# Mutating a minibinder against a GIY-YIG nuclease family protein

The target is a GIY-YIG nuclease family protein.

Target sequence: MWFVYLVRCQDSTLYTGMTNNVEQRLAKHNRGKGARYTRTRRPVQLVYQEIQASRSLALKREYAIKGLSRREKESLIQKESTPHCEWKPGDSSLAR

Starting binder sequence: QSAEELAEELMEIFIAMPENALRELLERVRRNGGNITDDDIFEVVQMARRVAEDGDEENEEIFRQVLIEIIRRQ

The predicted pose of the binder on its target:
């Protein structure tokens, strides 16, 4: 079972990843044993995750999410966690 | 030589290759009769880029397993 996820970094940027164990991966990021990008931007917070049936599907989905704009990533996060709430425009940020 | 040893050697080579060159190499292997799918090519290319850009042991282990699986099908 594979997961594709977003973390929000201390500098408010988003990082997209995939793993077979989200809890363990989040802990690695916050211990400085994760990706180079997140090591200097700790702590990171899990803000989105989804299940994928295979490693190949997870890699494809991760690639697709990395290509989204910041607004599109924020929309994905909002749909995951909220029943209904006031929407506000996102800011621009670099894809990650 | 074991699949694990070959995978380590290939990881070092593939991480150093430009993305388009790696993709073309793998497509050429498939055209010449290698048992490599489109999904295999996508996975190898994406994992090589991830290890080159992000590093870390989890990415290396995933890449190793991708390569071992491909090698063992040949």
């Amino acid at each position: 079972m594979w997961f594709v996820y977003l973390v929000r970094c201390q500098d408010s940027t988003l990082y997209t990843g995939m793993t077979n164990n989200v809890e363990q991966r989040l802990a690695k990021h916050n211990r400085g044993k994760g990706a180079r990008y997140t090591r200097t931007r700790r702590p990171v917070q899990l803000v989105y995750q989804e299940i994928q049936a295979s490693r190949s599907l997870a890699l494809k989905r991760e690639y697709a999410i990395k290509g989204l704009s910041r607004r599109e990533k924020e929309s994905l996060i909002q749909k995951e966690s909220t029943p209904h709430c006031e929407w506000k425009p996102g800011d621009s940020s670099l894809a990650r | 030589q074991s699949a694990e040893e070959l995978a380590e050697e290939l990881m070092e080579i593939f991480i150093a290759m430009p993305e388009n060159a790696l993709r073309e190499l793998l497509e050429r292997v498939r055209r010449n009769g290698g048992n490599i799918t489109d999904d295999d090519i996508f996975e190898v290319v994406q994992m090589a880029r991830r290890v080159a850009e992000d590093g870390d042991e989890e990415n290396e282990e995933i890449f190793r397993q991708v390569l071992i699986e491909i090698i063992r099908r040949q």

All structures here are computer models, and the effects on binding are predicted from those models rather than measured.

## Step 1

The binder's first mutations are arginine 50 to glutamine, glutamate 58 to leucine and asparagine 59 to valine, and together they are expected to reduce affinity. Gln50 offers target Glu62 a hydrogen bond in place of a salt bridge. Leu58 rests against target Thr19 and Arg25, but cannot hydrogen-bond to the threonine or pair with Arg25 and Lys28. Position 59 stays marginal, so the lost charge pairs are the likely cost. The starting design remains the parent sequence.

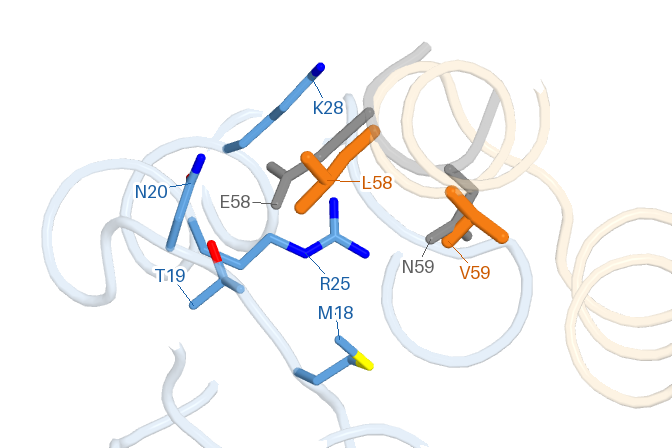
Glutamate 58 to leucine and asparagine 59 to valine, with old side chains gray, new ones orange, and target residues including Thr19, Arg25 and Lys28 blue. These views use one predicted model apiece and draw its polar contacts as dashes; the text goes by what most predictions agree on, which may be fewer bonds.

## Step 2

Arginine 50 to tyrosine, aspartate 56 to histidine and isoleucine 62 to tryptophan are strongly disfavored by the calculation. The new rings all find something to lean on, but the salt bridges from position 50 to target Glu62 and from 56 to target Arg25 disappear. Binder Glu58 also loses its hydrogen bond to target Thr19. Aromatic bulk apparently makes a poor substitute for these polar interactions.

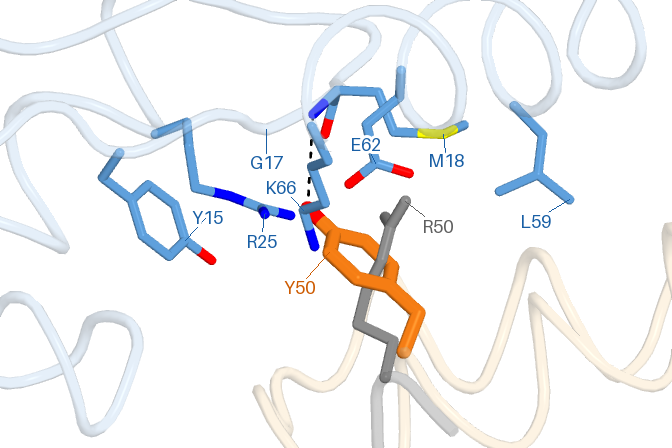
Arginine 50 to tyrosine, near target Met18, Leu59, Glu62 and Lys66.

## Step 3

Alanine 52 to lysine, paired with isoleucine 62 to glutamine, is expected to enhance affinity. Both positions keep their roles: a backbone hydrogen bond to target Arg36 at 52, and contact with target Trp2 at 62. The gain may come from a closer fit of helix 3, as binder Met47 now meets target Arg55 and binder Arg50 settles against target Leu59 and Glu62. Both mutations enter the parent sequence.

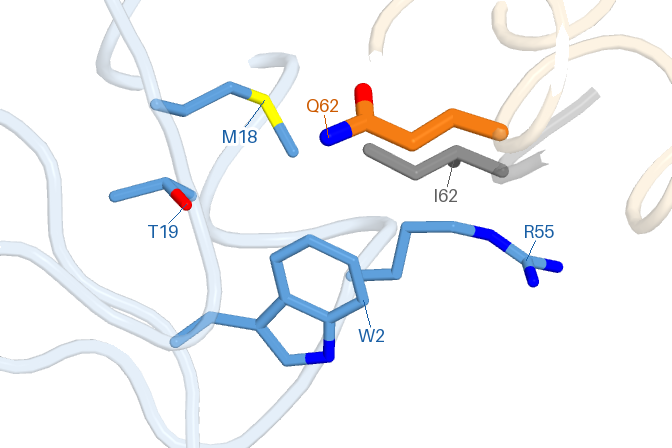
Isoleucine 62 to glutamine, among target Trp2, Met18, Thr19 and Arg55.

## Step 4

With arginine 49 to leucine and glycine 55 to glutamate, affinity is expected to fall. Glu55 adds a salt bridge to target Arg39 and a backbone hydrogen bond to Arg36, while Leu49 gives up only a glancing touch on target Tyr63. The cost may lie with their neighbours: binder Asp54 leaves target Tyr15 for Arg36, and binder Lys52 loses its backbone bond to that arginine.

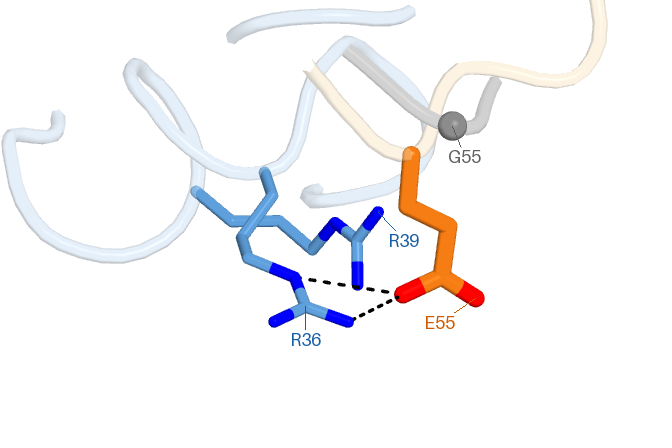
Glycine 55 to glutamate, beside target Arg36 and Arg39.

## Step 5

Glutamate 27 to arginine, valine 45 to phenylalanine and glycine 55 to glutamate are disfavored as a set. Neither 27 nor 45 has a lasting contact with the target. Glu55 again pairs with target Arg39, but binder Lys52 and Glu53 lose their backbone bonds to target Arg36, and binder Phe42 leaves target Tyr63. No single mutation can be blamed.

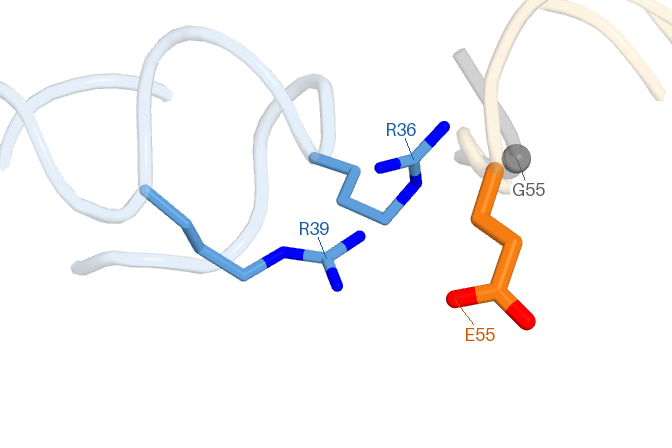
Glycine 55 to glutamate, with target Arg36 and Arg39.

## Step 6

Combining valine 45 to phenylalanine with aspartate 54 to asparagine is expected to reduce affinity. Asn54 preserves the hydrogen bonds to target Tyr15 and Arg36 but no longer nestles against the tyrosine. Phe45 stays off the interface. It is common to this step and the previous one, so its bulk may disturb the binder itself, though the contacts do not show this.

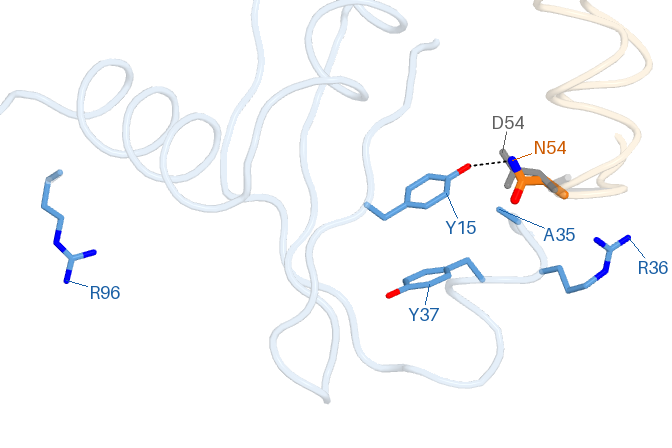
Aspartate 54 to asparagine, near target Tyr15, Ala35 and Arg36.

## Step 7

Lysine 52 to tyrosine and glutamate 53 to aspartate leave predicted affinity about where it was. Tyr52 loses the backbone bond to target Arg36, Asp53 keeps its own, and binder Gln46 gains contact with target Leu59. Both mutated positions were binding through the main chain, which may explain their tolerance. The parent sequence is kept.

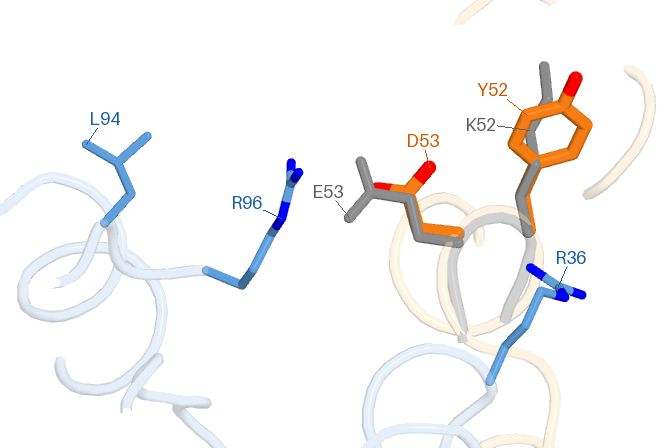
Lysine 52 to tyrosine and glutamate 53 to aspartate, with target Arg36, Leu94 and Arg96.

## Step 8

Phenylalanine 42 to leucine, arginine 50 to glycine and aspartate 56 to alanine are expected to reduce affinity sharply. The binder can no longer be placed reliably, so we can reason only from what is removed: an aromatic ring against target Leu59, Lys60 and Tyr63, and salt bridges to target Glu62 and Arg25. Glycine may also loosen helix 3.

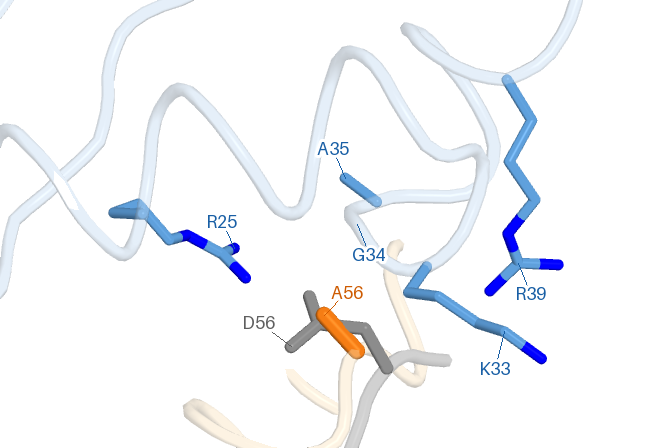
Aspartate 56 to alanine, with the variant overlaid on the parent's pose near target Arg25, Gly34 and Ala35.

## Step 9

Glutamate 43 to glutamine, glycine 55 to glutamate and asparagine 59 to threonine are favored by the calculation. Gln43 trades its salt bridge to target Arg55 for a hydrogen bond and still lies against Ser56 and Leu59, while binder Asp39 takes over the hydrogen bond to that serine. Thr59 remains peripheral.

Glu55 now pairs with target Arg36, whereas in steps 4 and 5 it paired with Arg39. Binder Glu53 gains a salt bridge to target Lys66, and the backbone of binder Asp54 reaches target Arg39. These gains seem to outweigh lost packing on target Tyr15 and Tyr63 and the loss of binder Lys52's backbone bond. The value of Glu55 may therefore depend on its company. All three mutations join the parent sequence.

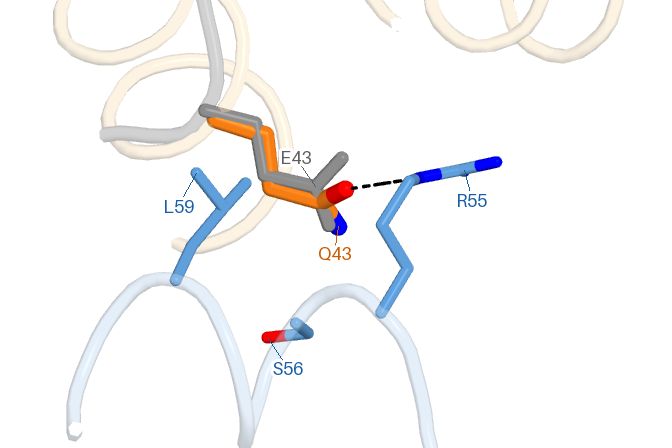
Glutamate 43 to glutamine, beside target Arg55, Ser56 and Leu59.

## Step 10

For aspartate 39 to asparagine, glutamine 43 to serine and glutamate 58 to arginine, the expectation is a large drop in affinity. The model finds no dependable binding arrangement. Charge is a plausible cause, since Asn39 cannot form the salt bridge to target Lys60, and Arg58 would bring a positive group toward target Arg25 and Lys28. Ser43 also offers less surface for packing.

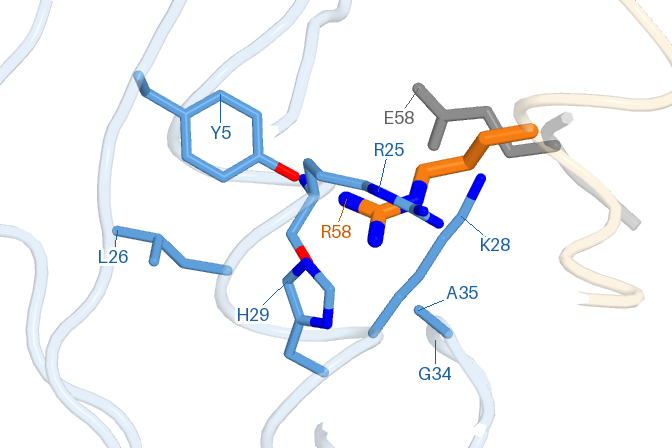
Glutamate 58 to arginine, with the variant superimposed on the parent's pose near target Arg25, Lys28 and His29.

## Step 11

Glutamate 9 to arginine, glutamine 46 to methionine and aspartate 54 to asparagine are neither favored nor disfavored. Position 9 is outside the interface, and Met46 lies on target Tyr63 as glutamine did. Asn54 reproduces the aspartate's contacts with target Tyr15, Ala35, Arg36 and Arg39, suggesting that shape matters more than charge here. None is carried forward.

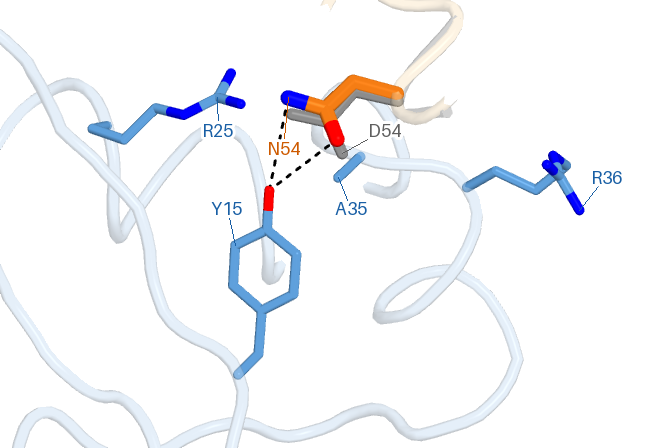
Aspartate 54 to asparagine, among target Tyr15, Arg25, Ala35 and Arg36.

## Step 12

Aspartate 54 to glutamate, glutamate 58 to aspartate and valine 66 to glutamine are heavily disfavored. The longer Glu54 reaches target Arg25, but loses its backbone bonds to Arg36 and Arg39 and approaches the like charge of target Glu62. The shorter Asp58 holds only target Lys28. Gln66 scarcely reaches target Arg55, which also loses binder Gln43 and Met47. Preserving charge seems insufficient when side-chain reach changes.

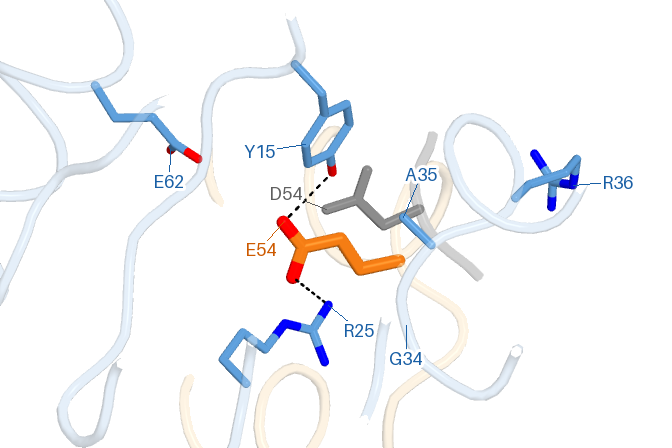
Aspartate 54 to glutamate, near target Tyr15, Arg25, Arg36 and Glu62.

## Step 13

Changing aspartate 39 to glutamate and aspartate 54 to glycine is expected to reduce affinity greatly. Glu39 stays on target Ser56 but drops the salt bridge to Lys60. Gly54 retains only the backbone bond to target Arg36, letting go of Tyr15, Ala35 and Arg39. Binder Gln62 also loses a hydrogen bond to the backbone of target Met18. Both ends of helix 3 probably lose their grip.

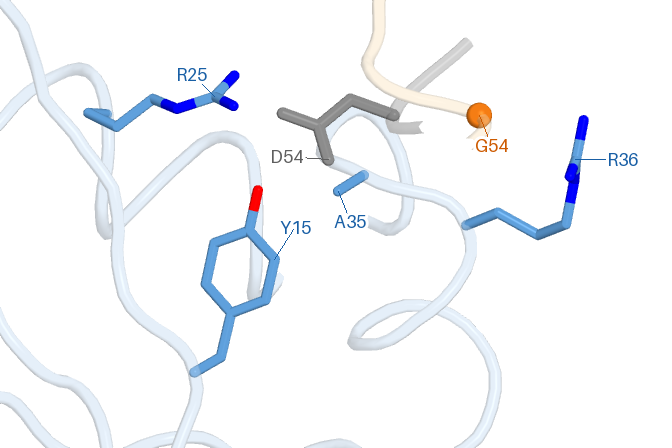
Aspartate 54 to glycine, with target Tyr15, Ala35 and Arg36.

## Step 14

Glutamine 46 to methionine with glutamine 65 to asparagine makes little difference to the calculation. Met46 again covers target Tyr63, a contact that apparently needs no amide, and position 65 only grazes target Arg55 in either form. The parent sequence stands.

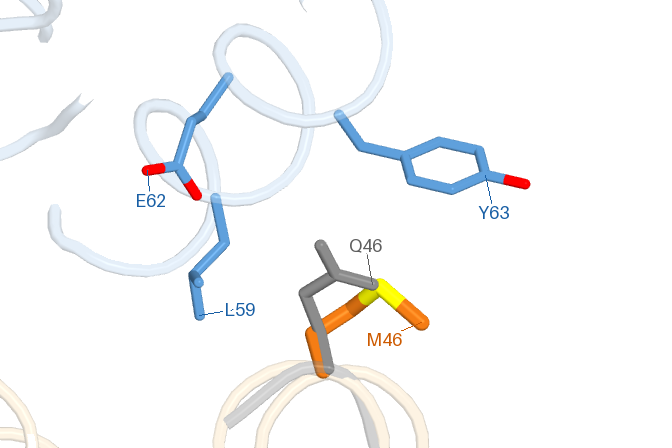
Glutamine 46 to methionine, beside target Leu59, Glu62 and Tyr63.

## Step 15

After isoleucine 15 to valine and asparagine 35 to arginine, expected affinity is essentially unchanged. That fits their locations in the binder's first helix and a loop, where neither engages the target consistently before or after mutation. Neither is retained.

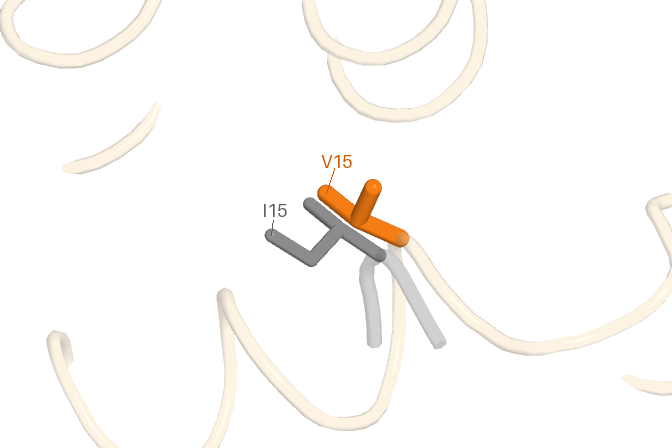
Isoleucine 15 to valine, with no target residue near enough to draw.

## Step 16

Methionine 11 to leucine, arginine 49 to leucine and aspartate 54 to asparagine come out roughly level with the parent sequence, which is kept. Position 11 is off the interface, Leu49 forfeits only a faint contact with target Tyr63, and Asn54 again does the aspartate's work. The arginine at 49 looks dispensable in this background.

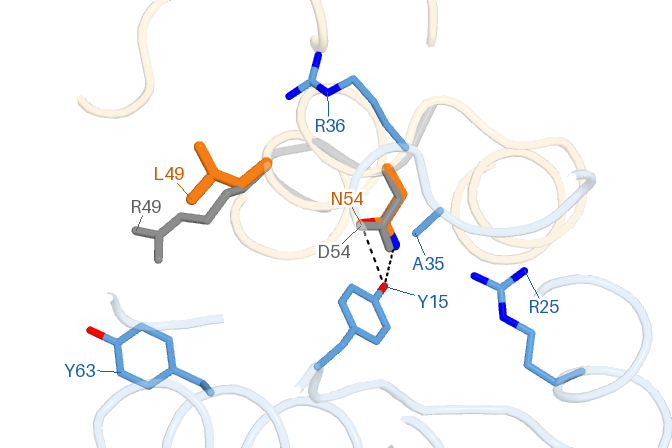
Aspartate 54 to asparagine and arginine 49 to leucine, with target Tyr15, Arg36 and Tyr63.

## Step 17

Glutamate 9 to arginine, glutamine 46 to methionine and arginine 49 to proline are strongly disfavored by the calculation. The first two were tolerated in step 11, which points to the proline. Lacking a backbone NH, it probably distorts helix 3. Consistent with that, binder Arg50 lifts off target Met18 and Leu59, and binder Glu53 loses its salt bridge to target Lys66.

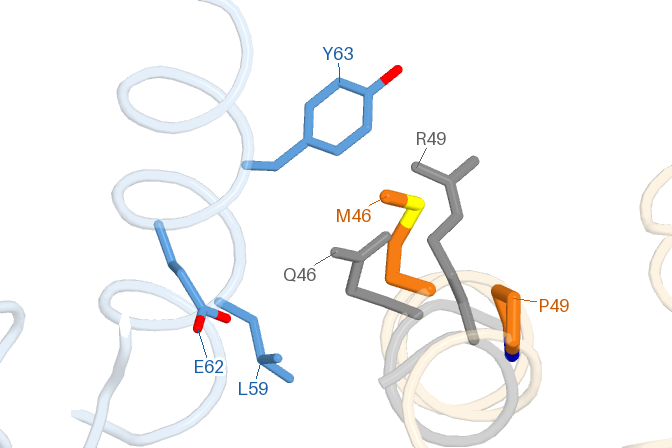
Glutamine 46 to methionine and arginine 49 to proline, near target Leu59, Glu62 and Tyr63.

## Step 18

Phenylalanine 42 to isoleucine, arginine 49 to alanine and arginine 50 to aspartate are expected to reduce affinity severely. The modelled complex is too uncertain for its contacts to be read. Presumably Asp50 repels target Glu62, which the arginine attracted, and the branched Ile42 may not match the ring's fit against target Leu59 and Lys60.

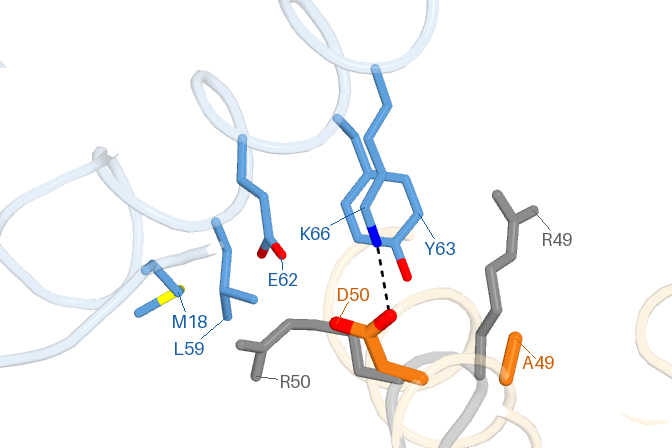
Arginine 50 to aspartate and arginine 49 to alanine, with target Met18, Leu59, Glu62 and Lys66.

## The resulting design

The best design overall is that of step 9: QSAEELAEELMEIFIAMPENALRELLERVRRNGGNITDDDIFQVVQMARRVKEDEDEETEEQFRQVLIEIIRRQ

It carries alanine 52 to lysine and isoleucine 62 to glutamine from step 3, plus glutamate 43 to glutamine, glycine 55 to glutamate and asparagine 59 to threonine. The calculation favors it over the start by a wide margin, and its interface is modelled with confidence.

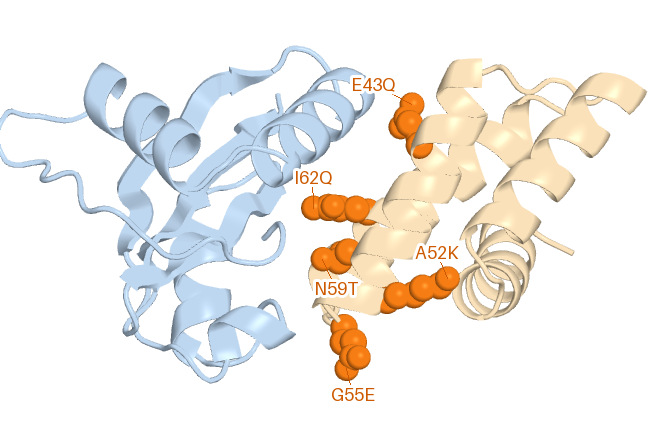
The whole final complex, with the target pale blue, the binder pale orange and side chains that differ from the start as orange spheres.

## What this target wants from a binder

The predictions favor acidic side chains facing a largely basic surface. Binder Asp39 pairs with target Lys60, Glu53 with Lys66, Glu55 with Arg36, Asp56 with Arg25, Glu58 with Arg25 and Lys28, and Glu69 with Arg55. The exception is target Glu62, which is best met by arginine at binder position 50. Every variant replacing Arg50, Asp39, Asp56 or Glu58 is disfavored, although always alongside other mutations.

They also favor an unbroken helix 3 that gathers Phe42, Gln43, Met47 and Arg50 around target Leu59, with glutamine or methionine at 46 on target Tyr63. Binder position 54 suits a short polar side chain, aspartate or, in the final background, asparagine, that bonds to target Tyr15 while its backbone holds Arg36 and Arg39. On helix 4, Gln62 meets target Trp2 and Met18, and Val66 rests on target Arg55.

The calculations argue against reversing the charge at binder positions 50 or 58, changing the reach of 39, 54 or 58, and putting proline or glycine into helix 3. Phenylalanine at 45 is also suspect. An added salt bridge, as at 55, is favored only in some combinations, so it should be weighed against what the neighbouring residues gain or lose.